The target is acyl-[acyl-carrier-protein]--UDP-N-acetylglucosamine O-acyltransferase from Rickettsia conorii, or possibly one domain of it.

Target sequence: MKKLFRSYDTALELEPNEPVIYFNKGNIYFNIEEYELAIKMYNKTIQLNPDDFKAYVNKGIVLGILKKYNLALKAFDAALKLNINDYKAHLNKGLTLEKSGKYDLSLESYNKALELEPNDFETQAQIQAILDMQKAK

Starting nanobody, numbered sequentially along the chain: QVQLQESGGGLVQAGGSLRLSCVASGRISSSSVMVWFRQAPGKERKFVAAIKGDSTLYAESVKGRFTISRDNAKNTVHLQMNSLKPEDTAVYYCHSTLFGFLFGYWGKGTQVTVSS

Here is the predicted structure of the unmutated complex.
Amino acid sequence: MKKLFRSYDTALELEPNEPVIYFNKGNIYFNIEEYELAIKMYNKTIQLNPDDFKAYVNKGIVLGILKKYNLALKAFDAALKLNINDYKAHLNKGLTLEKSGKYDLSLESYNKALELEPNDFETQAQIQAILDMQKAK
Amino acid sequence: QVQLQESGGGLVQAGGSLRLSCVASGRISSSSVMVWFRQAPGKERKFVAAIKGDSTLYAESVKGRFTISRDNAKNTVHLQMNSLKPEDTAVYYCHSTLFGFLFGYWGKGTQVTVSS
Repeated sequence: MKKLFRSYDTALELEPNEPVIYFNKGNIYFNIEEYELAIKMYNKTIQLNPDDFKAYVNKGIVLGILKKYNLALKAFDAALKLNINDYKAHLNKGLTLEKSGKYDLSLESYNKALELEPNDFETQAQIQAILDMQKAK
Repeated sequence: QVQLQESGGGLVQAGGSLRLSCVASGRISSSSVMVWFRQAPGKERKFVAAIKGDSTLYAESVKGRFTISRDNAKNTVHLQMNSLKPEDTAVYYCHSTLFGFLFGYWGKGTQVTVSS
């Protein structure tokens, strides 16, 4: 871990405004569960490249883990404004809406993800779980 | 980090049973989907079964013969395979994503061989 951060820090000494380096550091911070640092790196990525829809998606995912659902939804909506056909954005928006208890909106987002990836059995399982819960009422 | 380890494969005669296990290291929330896939030699990886909470989904080819179950306390998913057929011969993989689908995780697979 320490050697990988040193390599990115060395790269930043040469290219201090390279957004992909901050994006990659963000992913490393996420992987070691340093969520606030991950968000900081994704914010820096967005500052340097505001059109990077993947940084908005990853930021939204981390915000969802932190249970900051409204902020997560804003991040996913920003990603979808840049790329309306982003499968990961629709899927993670659906999951965030489900965690927020907004099940009808969650189903809508999951169905959008399935339109983009029809054989996504993970998304099919997400939908089935909501339907099973609603049937048991 | 999430790591997945499958076990329980082996050689079995047609009509027999096997029970596969997939142990996940790290925390996987109850909102995570756990999936079994299989890949026969020279074929594409195919869906077998999925579980999220108490909800399950099965491929039509295994419905009624295979049962997926989950022990959240041990971060373990099981696949009980009954009435095995030679066409069930494959490497079986477990798969999961952390909440938010940032990274997908695959196990190394466990071989199931069903002799006629």

All structures and outcomes here are computed predictions, and none has been measured in a laboratory.

The first step swaps binder Lys52 to Tyr and Gly53 to Arg in CDR2, and Phe101 to Gly in CDR3. Lys52 forms a salt bridge with target Glu98 and a hydrogen bond with target Gln126, Gly53 has no stable contact, and Phe101 grazes target Lys88. The variant is a better predicted binder and becomes the reference, the design on which further swaps are made. Tyr52 hydrogen-bonds to target Glu98 and lies against target Ala125, Gln126 and Ala129, while Arg53 takes over the salt bridge. Broader packing with the charge pair preserved may explain the gain, though no swap is isolated.

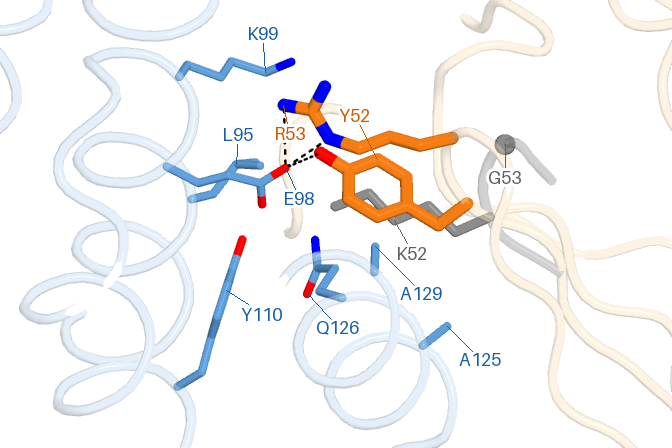
Binder Lys52 to Tyr and Gly53 to Arg, with old side chains gray, new ones orange, and target residues including Glu98 and Gln126 blue. Throughout, dashed lines are the polar contacts of just the one model drawn; only those that persist from model to model count as bonds in the text.

The next step changes binder Tyr52 to His, Gly100 to His and Phe103 to Trp. Tyr52 engages target Glu98, the Gly100 backbone hydrogen-bonds to target Asn92, and Phe103 rests on target Phe30. The combination is computed to be strongly unfavorable. No reliable pose emerges, so contacts cannot show which swap is responsible.

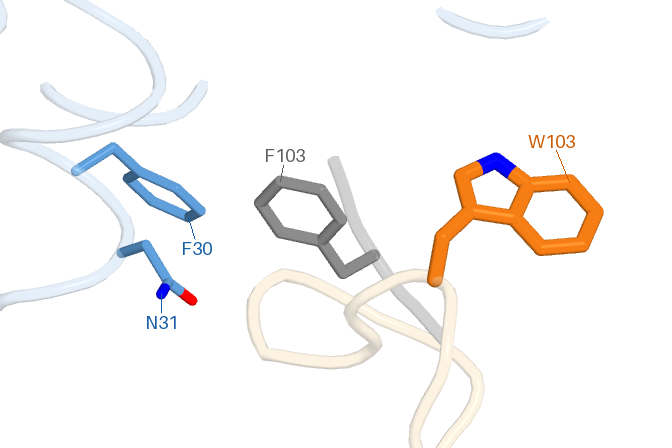
Binder Phe103 to Trp, overlaid on the reference pose near target Phe30 and Asn31.

Binder Ser55 to Trp is then paired with Phe99 to Tyr. Ser55 hydrogen-bonds to target Asp132 beside Gln128 and Ala129, and Phe99 occupies a largely hydrophobic patch around target Ile61, Ile65 and Leu95. The result is a much poorer predicted binder that cannot be placed with confidence. An indole may be too bulky where serine sits against the target helix.

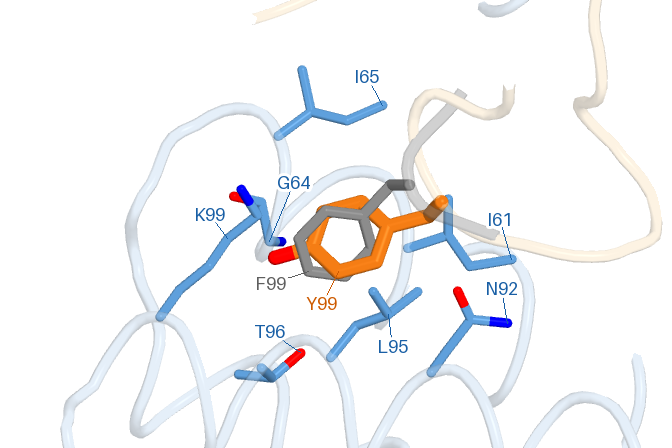
Binder Phe99 to Tyr among target Ile61, Ile65, Leu95 and Thr96.

The fourth step combines binder Phe99 to Tyr, in that same patch, with Tyr52 to Arg, replacing the ring that spans target Glu98 and Ala125. This pair is computed to be highly unfavorable. Arg52 forms a salt bridge with target Glu98 but loses the packing on it and on Ala125, while Tyr99 stays in its patch and hydrogen-bonds to target Thr96. Another charge pair seems a poor substitute for the ring at binder position 52.

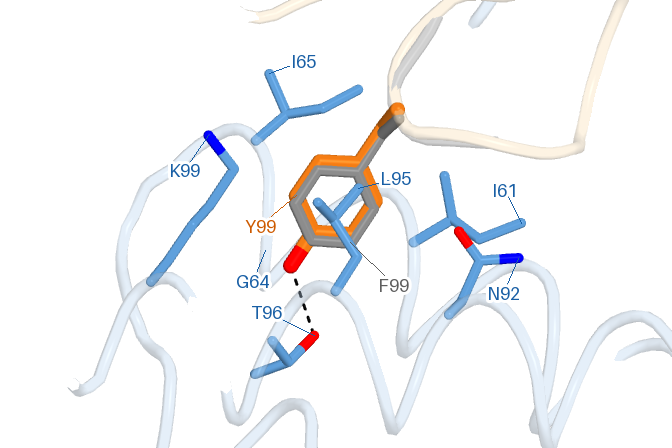
Binder Phe99 to Tyr beside target Asn92, Thr96 and Lys99.

The same binder rings, at target Glu98 and the hydrophobic patch, are next swapped Tyr52 to Gly and Phe99 to Leu. A far poorer predicted binder results, with no dependable pose. Removing both probably sacrifices too much packing surface.

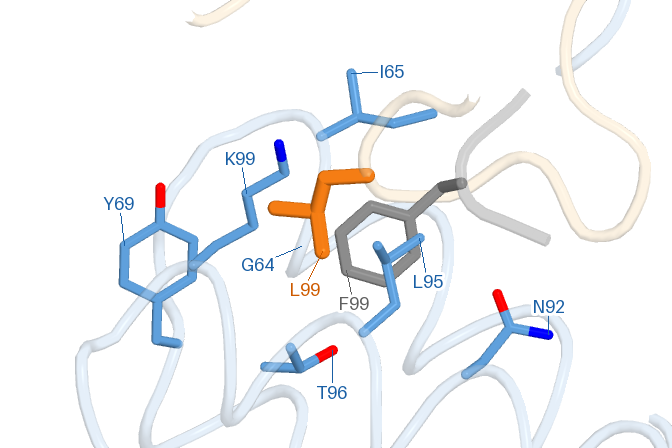
Binder Phe99 to Leu near target Ile65, Tyr69 and Leu95.

Within CDR3, the sixth step makes Gly100 to Ser and Leu102 to Ile. The glycine backbone bonds to target Asn92, and the leucine touches target Phe30 and Asn58. The change is computed to be unfavorable. Ser100 keeps the backbone bond, touches target Leu91 and hydrogen-bonds to target Gln126, while Ile102 meets target Phe30 and Ile61. These contacts do not explain the decline.

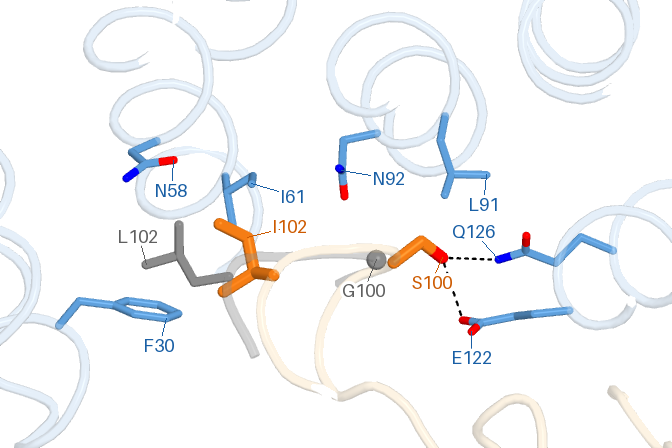
Binder Gly100 to Ser and Leu102 to Ile, with target Phe30, Ile61, Asn92 and Gln126.

Binder His95 to Trp and Thr97 to Val follow. Both original residues face target Glu122, the histidine brushing it and the threonine hydrogen-bonding to it. This variant is a much poorer predicted binder, and its pose is uncertain. Two hydrophobic side chains, one of them bulky, may make poor neighbors for the carboxylate.

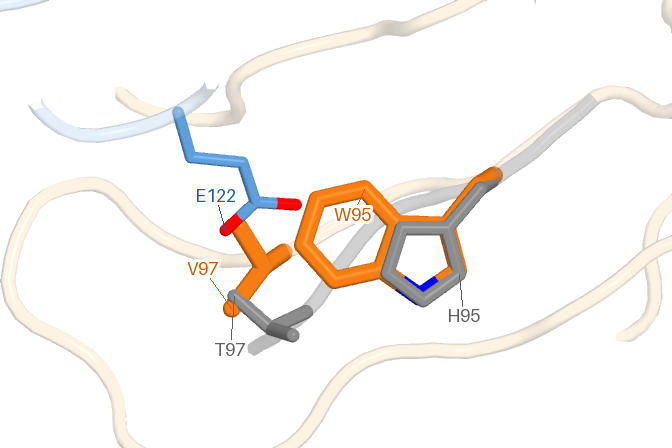
Binder His95 to Trp and Thr97 to Val, overlaid on the reference pose at target Glu122.

The eighth step swaps binder Tyr52 to Phe, removing the hydroxyl near target Glu98, and Leu98 to Val, shortening a side chain that touches target Phe30 and Ile65. The design is a poorer predicted binder. Phe52 still packs against the helix but no longer engages target Glu98, Val98 has no lasting contact, and binder Phe99 loses target Leu95. Either the missing hydrogen bond or the reduced packing could be responsible.

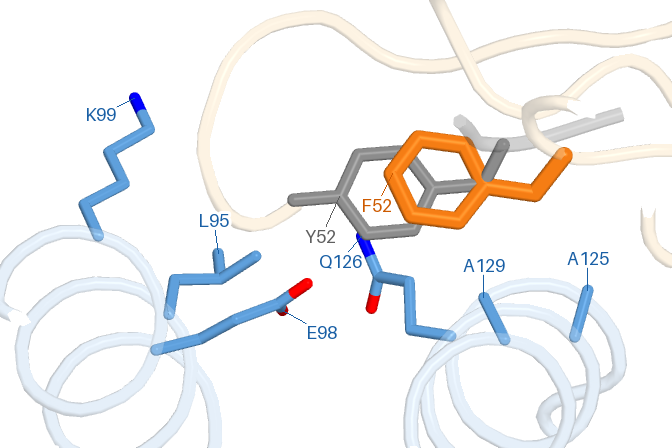
Binder Tyr52 to Phe beside target Glu98, Ala125, Gln126 and Ala129.

In CDR2, Ser55 to Thr and Leu57 to Pro replace residues that contact target Asp132 and Gln124, respectively. Together they are computed to be strongly unfavorable, leaving no trustworthy pose. Proline may distort the backbone, and the branched threonine may crowd the target helix.

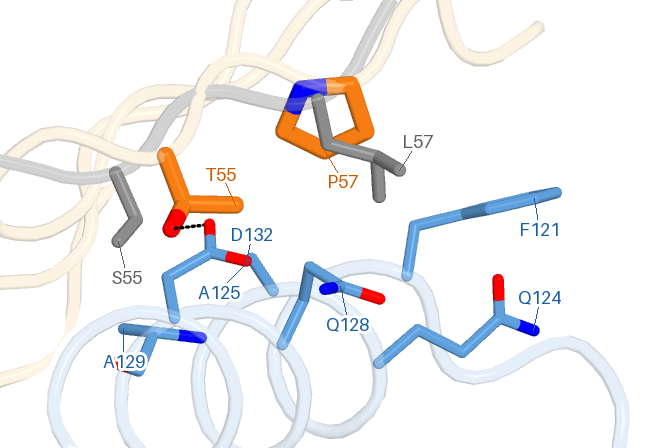
Binder Ser55 to Thr and Leu57 to Pro along target Gln124, Gln128 and Asp132.

The tenth step changes binder Arg53 to Val, His95 to Trp and Thr97 to Leu. Arg53 pairs with target Glu98, and the other two face target Glu122. The outcome is a far poorer predicted binder without a well-defined placement. A plausible cause is that both target glutamates lose polar partners at once.

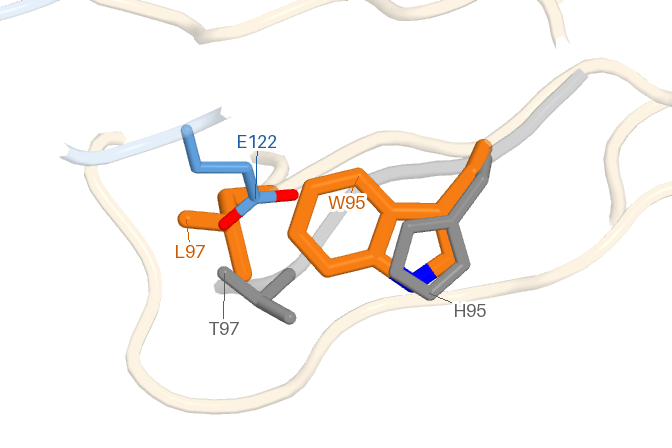
Binder His95 to Trp and Thr97 to Leu, overlaid on the reference pose at target Glu122.

Next come binder Phe99 to His, in the hydrophobic patch, and Tyr105 to Thr, at a residue that only skims target Asn31. The pair is computed to be unfavorable. His99 touches target Phe30 and Ile65 but gives up the rest of the patch, and Thr105 makes no stable contact. The smaller, more polar imidazole probably fills this site less well.

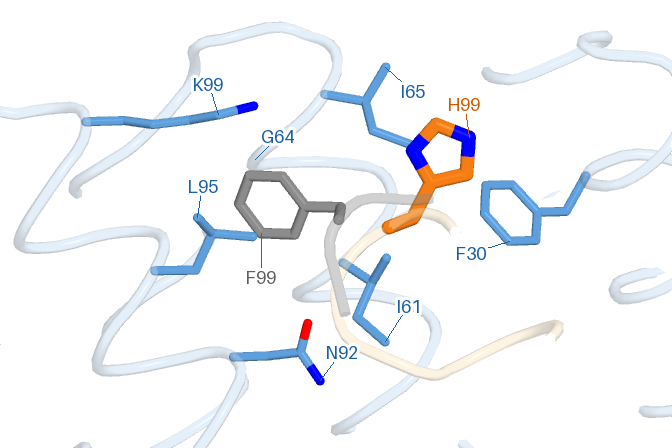
Binder Phe99 to His among target Phe30, Ile61, Ile65 and Leu95.

The twelfth step joins binder Phe99 to Tyr, again in the patch, with Phe103 to Arg, replacing a ring that lies on target Phe30. Predicted binding is essentially unchanged, and the reference stays. Tyr99 retains the patch and bonds to target Thr96, while Arg103 just reaches target Asn31. Unless the effects cancel, both swaps are tolerated, which points to binder Trp55 and Arg52 as the likelier liabilities in the third and fourth steps.

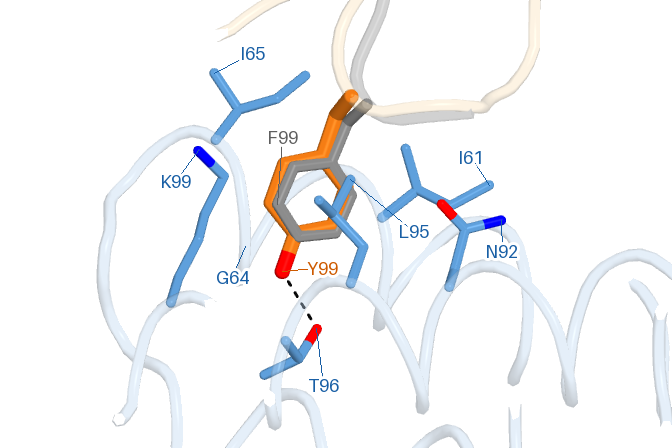
Binder Phe99 to Tyr with target Ile61, Gly64, Ile65 and Thr96.

Binder Leu102 to Arg is then made with Gly104 to Ser. Leu102 contacts target Phe30 and Asn58, whereas Gly104 has no regular target partner. This design is a better predicted binder and becomes the reference. Arg102 stays on target Phe30 and adds a hydrogen bond to target Asn31, while Ser104 remains out of steady contact. Arginine may suit this mixed surface by offering both an aliphatic stem and a polar tip. The loop's other contacts also change, however: binder Phe99 trades target Gly64 and Leu95 for Phe30, and binder Gly100 loses its bond to target Asn92.

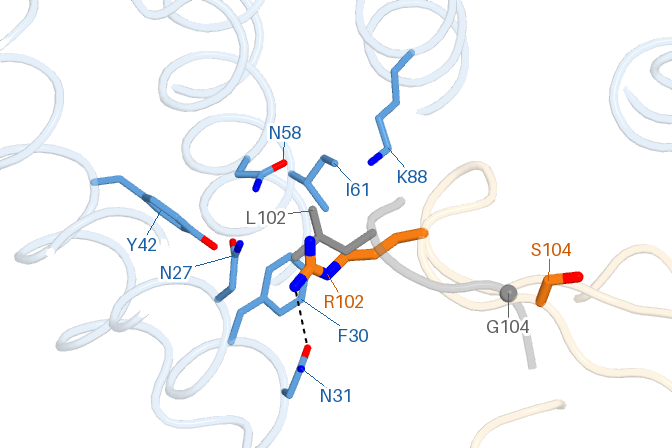
Binder Leu102 to Arg and Gly104 to Ser near target Phe30, Asn31 and Asn58.

The fourteenth step swaps binder Tyr52 to Lys and His95 to Glu. The tyrosine bonds to target Glu98, and the histidine lightly touches target Glu122. The swaps are computed to be very unfavorable, and no pose is convincing. Lys52 was compatible with the starting interface, so repulsion between binder Glu95 and target Glu122 may add to the cost of losing the ring.

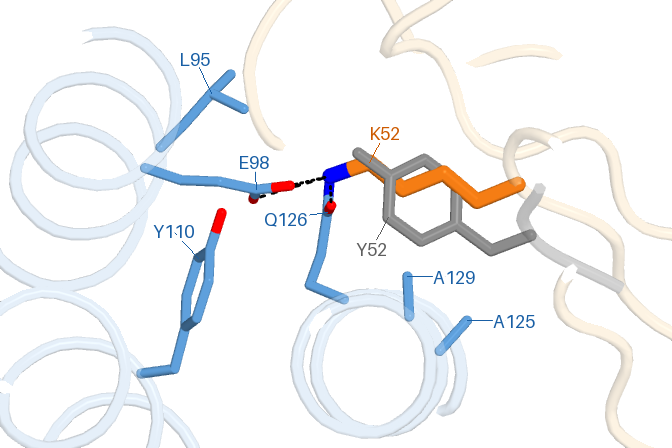
Binder Tyr52 to Lys near target Glu98, Tyr110 and Gln126.

Binder Tyr52 to Leu, Arg53 to Gln and Thr97 to Ile next replace both partners of target Glu98 and a hydrogen-bonding partner of target Glu122. The variant is a much poorer predicted binder. It adopts a different pose, with Leu52 on target Asn24, Asn27 and Ile28, Gln53 bonded to target Asn24, and Ile97 on target Asn31. The move suggests that the glutamate contacts help set the nanobody's orientation.

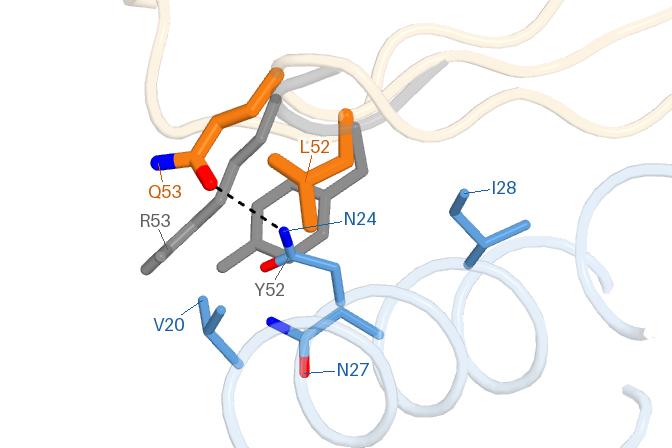
Binder Tyr52 to Leu and Arg53 to Gln near target Asn24, Asn27 and Ile28, with the reference overlaid on the variant's pose.

The sixteenth step makes Ser31 to Asp in CDR1 and Thr97 to His in CDR3. Ser31 has no persistent contact in the reference, while Thr97 packs against and hydrogen-bonds to target Glu122. The pair is computed to be favorable and is carried forward. Asp31 forms a salt bridge with target Lys99, and His97 lies against target Glu122 without the hydrogen bonds. Binder Phe99 also regains target Leu95 and makes a backbone bond to target Asn92. The new charge pair may contribute, and the threonine hydroxyl appears dispensable.

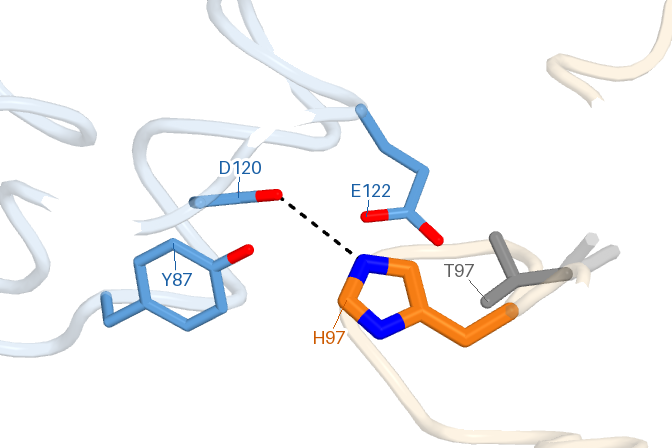
Binder Thr97 to His beside target Tyr87, Asp120 and Glu122.

Binder His95 to Lys and His97 to Tyr follow. In the current reference, His95 hydrogen-bonds to target Glu122 and His97 rests against it. The result is a better predicted binder, and both swaps are kept. Lys95 has no stable target contact and Tyr97 packs against target Glu122, which gains backbone hydrogen bonds from binder Phe99 and Gly101. The benefit may be indirect, with CDR3 settling around the carboxylate.

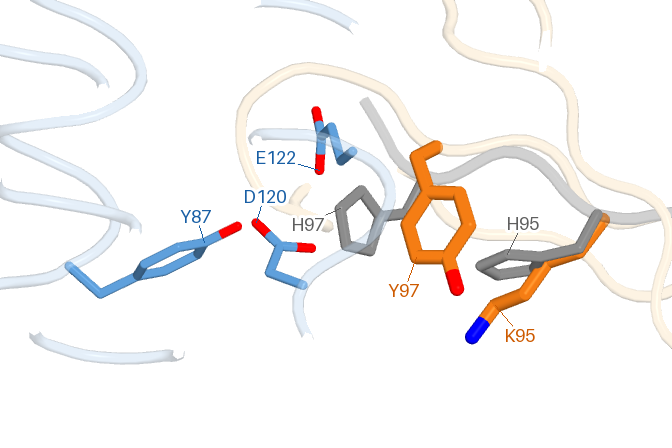
Binder His95 to Lys and His97 to Tyr beside target Tyr87, Asp120 and Glu122.

This design is the best overall, a far better predicted binder than the start, with a confidently modelled interface. It carries Ser31 to Asp, Lys52 to Tyr, Gly53 to Arg, His95 to Lys, Thr97 to Tyr, Phe101 to Gly, Leu102 to Arg and Gly104 to Ser.

Final sequence: QVQLQESGGGLVQAGGSLRLSCVASGRISSDSVMVWFRQAPGKERKFVAAIYRDSTLYAESVKGRFTISRDNAKNTVHLQMNSLKPEDTAVYYCKSYLFGGRFSYWGKGTQVTVSS

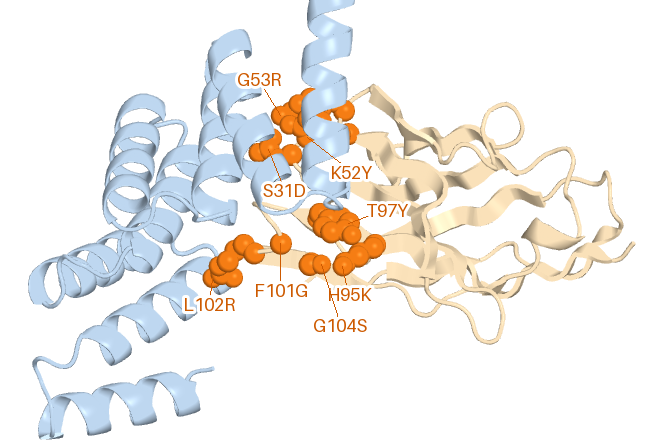
The final complex, with the target pale blue, the binder pale orange, and side chains that differ from the start as orange spheres.

The predictions favor a binder that satisfies two glutamates on this helical target while covering its hydrophobic patch. Target Glu98 is best served by binder Tyr52, which both packs and hydrogen-bonds, together with the positive charge of Arg53. Target Glu122 takes backbone hydrogen bonds from binder Phe99, Gly100 and Gly101, with a polar aromatic at position 97 alongside. The patch of target Ile61, Ile65 and Leu95 suits phenylalanine, or probably tyrosine, at binder position 99. Around this core, the favored design sets binder Asp31 against target Lys99, a small polar Ser55 against target Asp132, Leu57 against target Gln124, Arg102 against target Phe30 and Asn31, and framework Phe37 and Phe47 against target Phe121.

The predictions disfavor binders that replace Tyr52, shrink Leu98 or Phe99, add a side chain at position 100, enlarge Ser55 or put proline at 57. They also disfavor those with tryptophan or glutamate at 95 or an aliphatic residue at 97. Because every swap was made alongside others, each of these preferences remains an inference.